User: The target is a sulfocyanin-like C-terminal domain-containing protein from Deinococcales: MKKILFVAGLLMLGQASAATYVSNDAATKTATITVNAGEGSDNGGLNFNGADHGKKGFTIPAGWTVKMVFKNVGMMPHSAVVTKGATLPSSITEKDAAFAKAYTSKLAGGIAGGSKAETVVFKVGKAGTYNLVCGVPGHGLGGQYVGFMVSGTAKTASFK
The starting design is a 63-residue minibinder: MTEAERRRRLLRLAEERGDPDHAAAFGSVLAAIEEFPGSPEVRRFVRVFEPHARRVEREERRR
How does it sit?

Advisor: Its second and third helices lie against a mostly looped patch of the target. On helix 2, Asp21 and Ser28 hydrogen-bond with target Ser90 and Pro137, and Ala24 rests on Pro137. Phe36, in the connecting loop, and Glu41 meet target Met75. Along helix 3, Arg44, Phe45, Val48 and Phe49 cover target glycines, Leu46, Met76, His139 and Leu141. All structures here, and all verdicts on binding, come from computation rather than measurement.

User: Can F36V+E41I be regarded as beneficial for engaging the target?

Advisor: No, it is predicted to be highly detrimental. Binder Phe36 and Glu41 both lean on target Met75, and Glu41 also touches Gly45 and hydrogen-bonds to the Met75 backbone. The mutant has no reliable pose, perhaps because valine has less reach and isoleucine's side chain cannot hydrogen-bond.

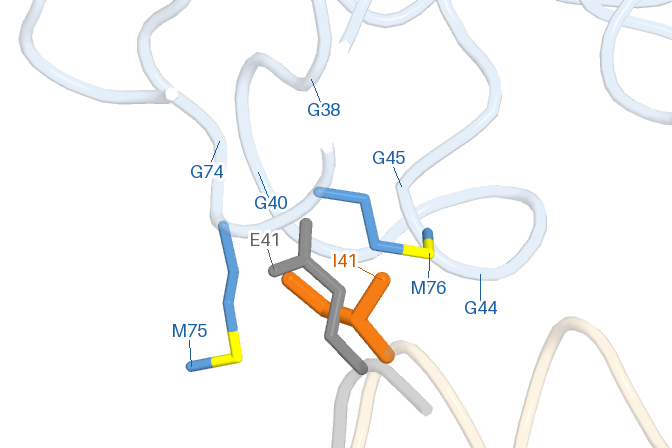
E41I overlaid on the reference pose near Gly45 and Met75, with the old side chain gray, the new one orange and target residues blue. Each close-up shows one of several predicted models, with close polar atoms joined by dashes; the text follows the consensus of the predictions, so the two can differ.

User: Is E41Y+F49S a stronger binder, a weaker binder, or no change?

Advisor: A much weaker binder, by prediction, with no settled placement. Binder Phe49 covers target Gly138 and Leu141, which a small, polar serine probably leaves exposed. Tyrosine may also be too bulky for Glu41's spot.

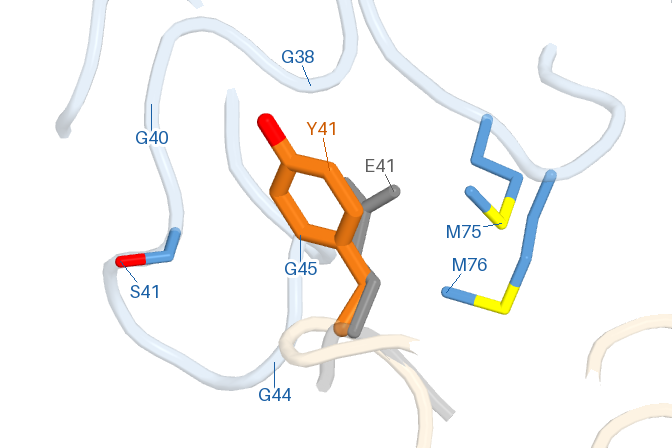
E41Y overlaid on the reference pose near target Gly44, Gly45 and Met75.

User: Give me a call on A32P+F36M+V48P: keep, cut, or indifferent?

Advisor: Cut; predicted binding worsens sharply. Binder Ala32 grazes target Met76, Phe36 meets Met75 and Val48 sits on Gly142, but the mutant cannot be placed with confidence. Proline lacks the backbone hydrogen a helix needs, so both contacting helices may be distorted.

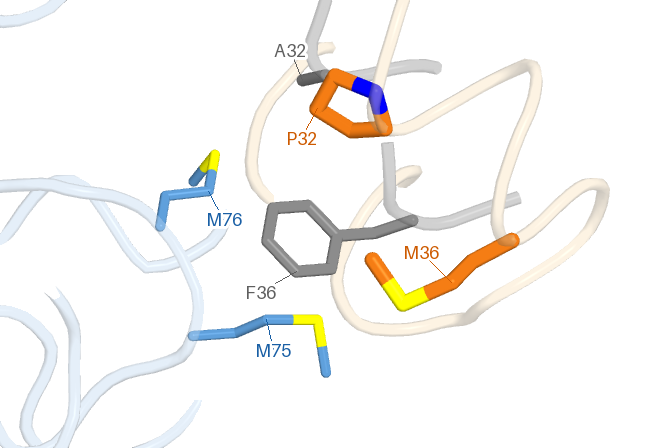
F36M and A32P overlaid on the reference pose beside target Met75 and Met76.

User: Is E41Q+F45W stronger or weaker than the reference?

Advisor: Far weaker in the modelling, and its pose is uncertain. Binder Phe45 nestles among target Leu46, Met76 and His139, where tryptophan may not fit. Glutamine keeps Glu41's shape without the charge, and its separate effect is unknown.

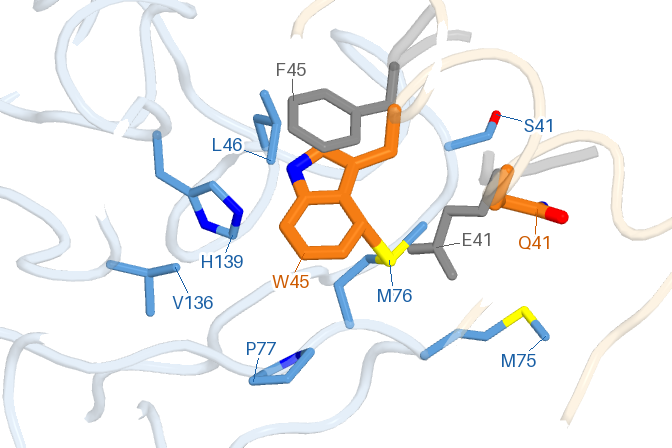
F45W and E41Q with target Leu46, Met75, Met76 and His139.

User: Would you expect E41R+F49R to help the binder engage?

Advisor: No, it should hinder engagement severely, and no dependable pose emerges. Arginine reverses the binder's charge beside target Met75 and puts a charge where Phe49 meets Leu141. This largely nonpolar patch plausibly offers little compensation for burying either.

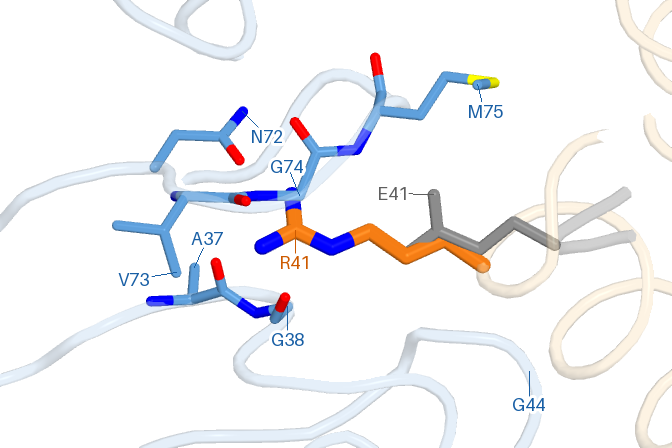
E41R overlaid on the reference pose near target Gly44, Gly74 and Met75.

User: Will the target be bound less tightly after D21F+A25G+F36W?

Advisor: Yes, far less tightly, the predictions say, with no clear docking. Binder Asp21's hydrogen bond with target Ser90 involves backbone, so its fate is hard to infer. Glycine may loosen helix 2 where Ala25 brushes target Pro137 and Gly138, and tryptophan may crowd Met75.

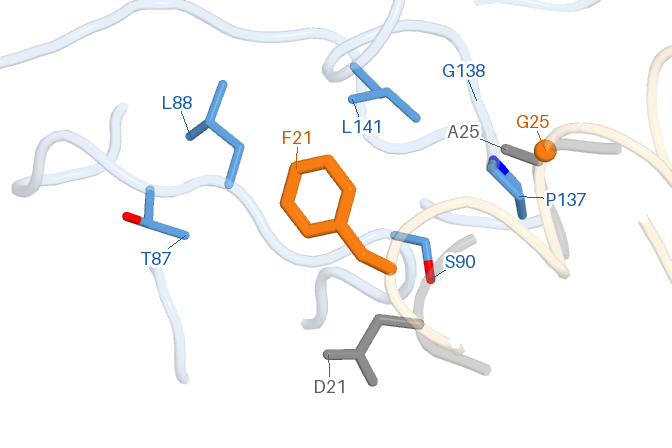
D21F and A25G overlaid on the reference pose near target Ser90, Pro137, Gly138 and Leu141.

User: Can E41V+F45L+F49W be considered beneficial?

Advisor: No, it is computed to be very detrimental, leaving the pose unresolved. The binder loses Glu41's polar tip, gets a smaller side chain against target Met76 and His139, and a larger one against Gly138. All the replacements are hydrophobic, which suggests that greasiness alone is insufficient.

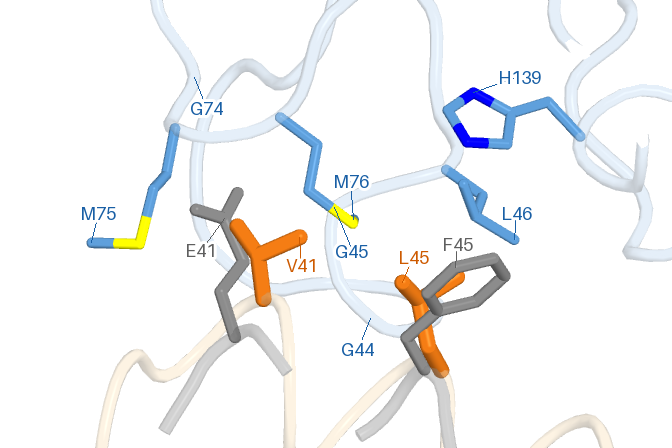
E41V and F45L overlaid on the reference pose near target Leu46, Met75, Met76 and His139.

User: Which bin for H22Y+R44Y: stronger, weaker, or no change?

Advisor: Weaker, by a wide predicted margin, and without a trustworthy pose. Binder His22 only skims target Leu141, while Arg44 lies on Gly44. A rigid ring may follow that loop less easily than arginine, but such light contacts hardly explain the drop.

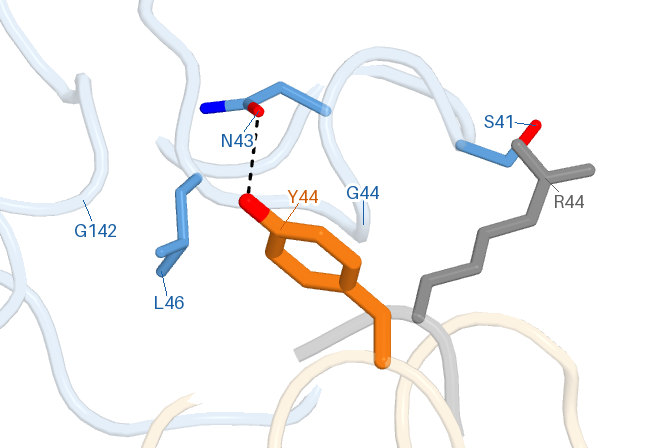
R44Y with target Ser41, Asn43 and Gly44.

User: Keep, cut, or indifferent on F36L+E41P?

Advisor: Cut; modelled binding falls steeply, and the placement is doubtful. Both binder positions face target Met75. Leucine gives up the flat ring, and proline cannot reproduce Glu41's reach or polarity, so either could loosen that contact.

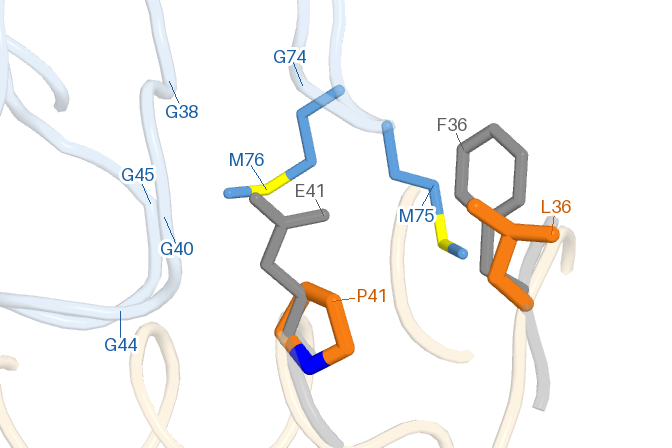
E41P and F36L overlaid on the reference pose near target Gly45, Met75 and Met76.

User: Does S28A+F36Y+E41A bind more strongly or more weakly than the reference?

Advisor: Much more weakly, as predicted, with no convincing pose. The alanines remove the binder side chains that hydrogen-bond to the target backbone at Pro137 and Met75, a plausible cost. Tyrosine retains Phe36's ring, and its own effect cannot be separated here.

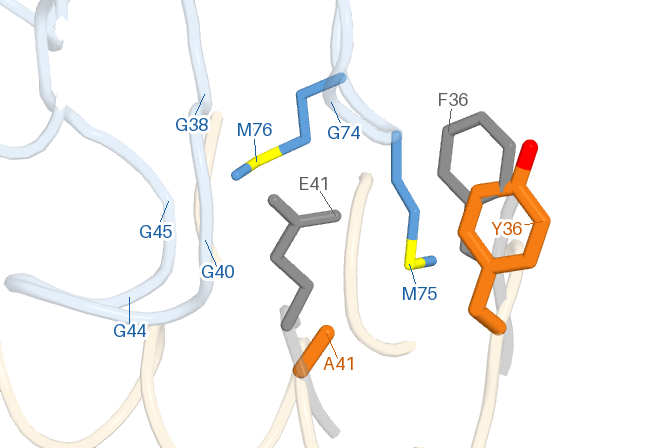
E41A and F36Y with target Gly45, Met75 and Met76.

User: Should A25S+E41D+F45N help engagement?

Advisor: No, it is expected to hinder it, though less drastically than the earlier mutants. Its pose is again unreliable. Aspartate shortens binder Glu41, asparagine probably covers target Leu46 and Met76 poorly, and serine adds polarity near Pro137.

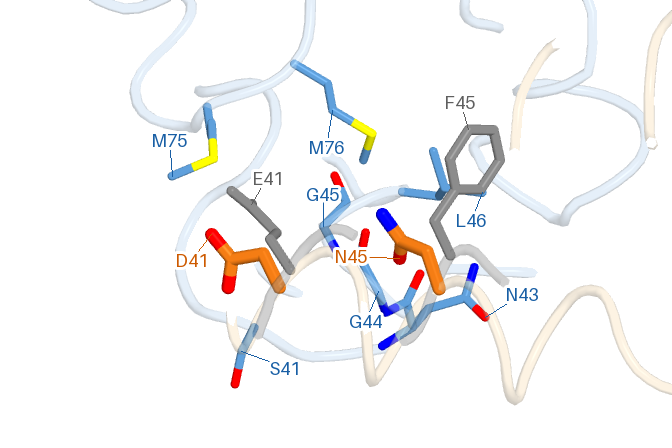
E41D and F45N overlaid on the reference pose near target Leu46, Met75 and Met76.

User: Is the target held less tightly after A25M+F36Y?

Advisor: No, far more tightly in the prediction, and this becomes the reference. Where binder Ala25 only brushed target Pro137 and Gly138, Met25 reaches Leu141, a good nonpolar match. Tyr36 keeps the Met75 contact, adds Met76 and hydrogen-bonds to the Met75 backbone.

Elsewhere, binder Asp21 gains a hydrogen bond to target Ser90 and contact with Leu141. Ser28 hydrogen-bonds to target His139 but stops packing against Pro137, and Arg44 leaves target Gly44. Neither replacement earns sole credit, though F36Y is evidently compatible with good predicted binding.

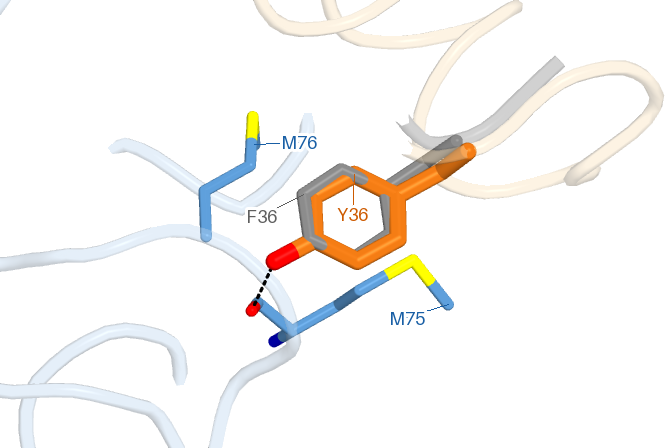
F36Y with target Met75 and Met76.

User: Can V29A+V56F be regarded as beneficial?

Advisor: Yes, it is predicted to be beneficial, and both replacements join the reference. Neither binder position steadily touches the target, before or after, so any effect is probably indirect, perhaps through helix packing. Binder Asp21 now also rests on target Ser90, and Val48 on Leu46. Meanwhile, Ser28 and Tyr36 lose their hydrogen bonds to the target backbone, and binder Ser39 loses touch with Met75. These shifts do not clearly explain the gain.

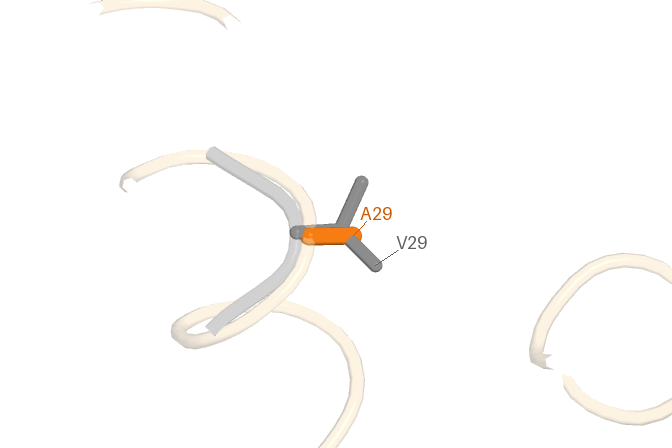
V29A, with no target residue near enough to be drawn.

User: Sort D21Y+F45Y+F49I: stronger, weaker, or no change?

Advisor: Much weaker, computationally, with no secure pose. Binder Asp21 hydrogen-bonds to target Ser90, which tyrosine may be too long to do. F45Y adds a hydroxyl among target Leu46, Met76 and His139, while F49I removes the ring now covering Leu46, Gly138 and Gly142. Any of these could be responsible.

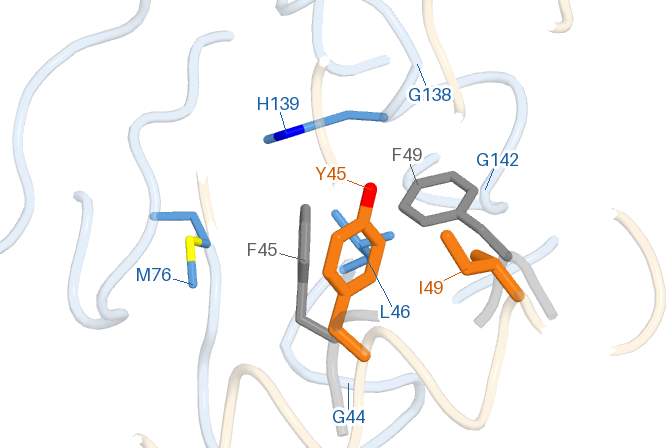
F45Y and F49I overlaid on the reference pose near target Leu46, Met76, Gly138 and His139.

User: What is your call on R7W+H22R+E35R?

Advisor: Keep; predicted binding improves, making this the reference. None of these binder positions had a steady target contact, and afterwards only Arg35 grazes Pro77. Altered surface charge or helix stability might contribute, but the contacts leave the gain unexplained.

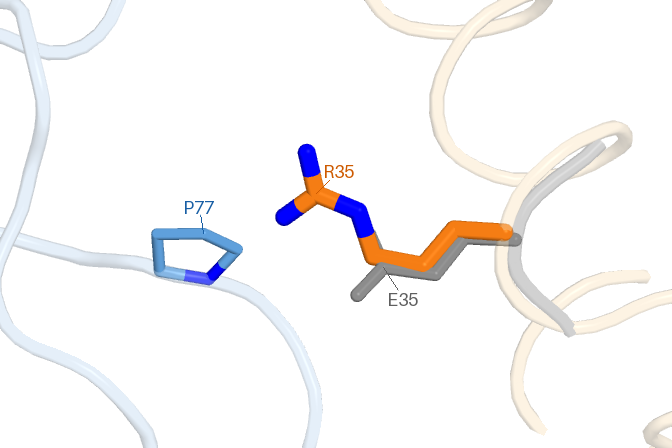
E35R beside target Pro77.

User: Is S28M+R44Q+F45V stronger or weaker than the reference?

Advisor: Far weaker by prediction, with no well-defined pose. Methionine removes the binder hydroxyl that bonds to target His139, and glutamine shortens Arg44, which now lies against target Ser41. Valine probably underfills Phe45's place among target Leu46, Met76 and His139.

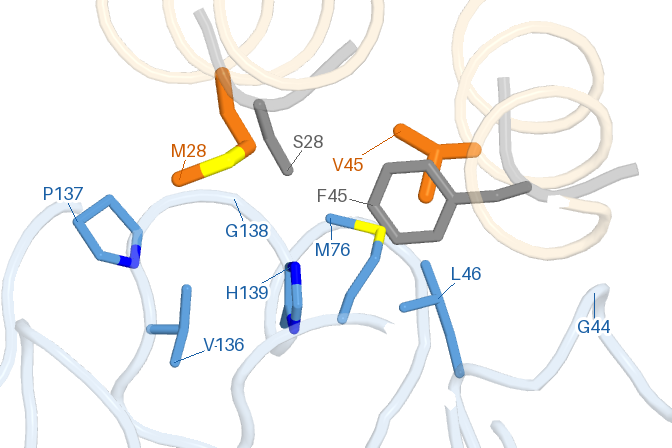
F45V and S28M overlaid on the reference pose near target Leu46, Met76, Pro137 and His139.

User: Which design comes out best overall?

Advisor: The one carrying R7W+H22R+A25M+V29A+E35R+F36Y+V56F, which has a confidently modelled interface and far better predicted binding than the start.

Its sequence is: MTEAERWRRLLRLAEERGDPDRAAMFGSALAAIERYPGSPEVRRFVRVFEPHARRFEREERRR

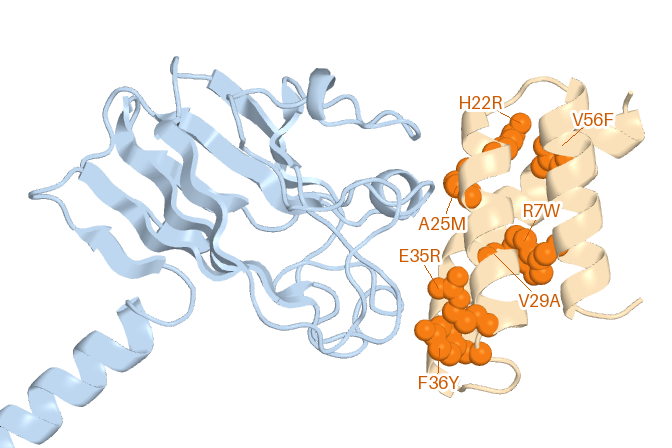
The final complex, with the target pale blue, the binder pale orange and side chains that differ from the start as orange spheres.

User: What does this target want from a binder?

Advisor: The predictions favor nonpolar coverage of its loops, with a few polar anchors. On helix 3, that means Phe45 against target Leu46, Met76 and His139, and Phe49 and Val48 over Leu46 and nearby glycines, where the absence of side chains allows close approach. Binder Glu41 rests on target Met75, and Arg44 on target Ser41.

On helix 2 and the loop, they favor a long hydrophobic Met25 reaching target Leu141, together with an aromatic Tyr36 across Met75 and Met76. Small Ala24 and Ala32 fit against target Pro137 and Met76, while Asp21 and Ser28 supply hydrogen bonds to Ser90 and His139.

They disfavor prolines in the contacting helices, loss of those polar anchors, and replacing Glu41, Phe45 or Phe49, even with similar residues. Every mutant combines replacements, so these preferences are inferences about individual positions. Residues outside the interface also merit attention, since changing them raises predicted binding while the main nonpolar contacts stay in place.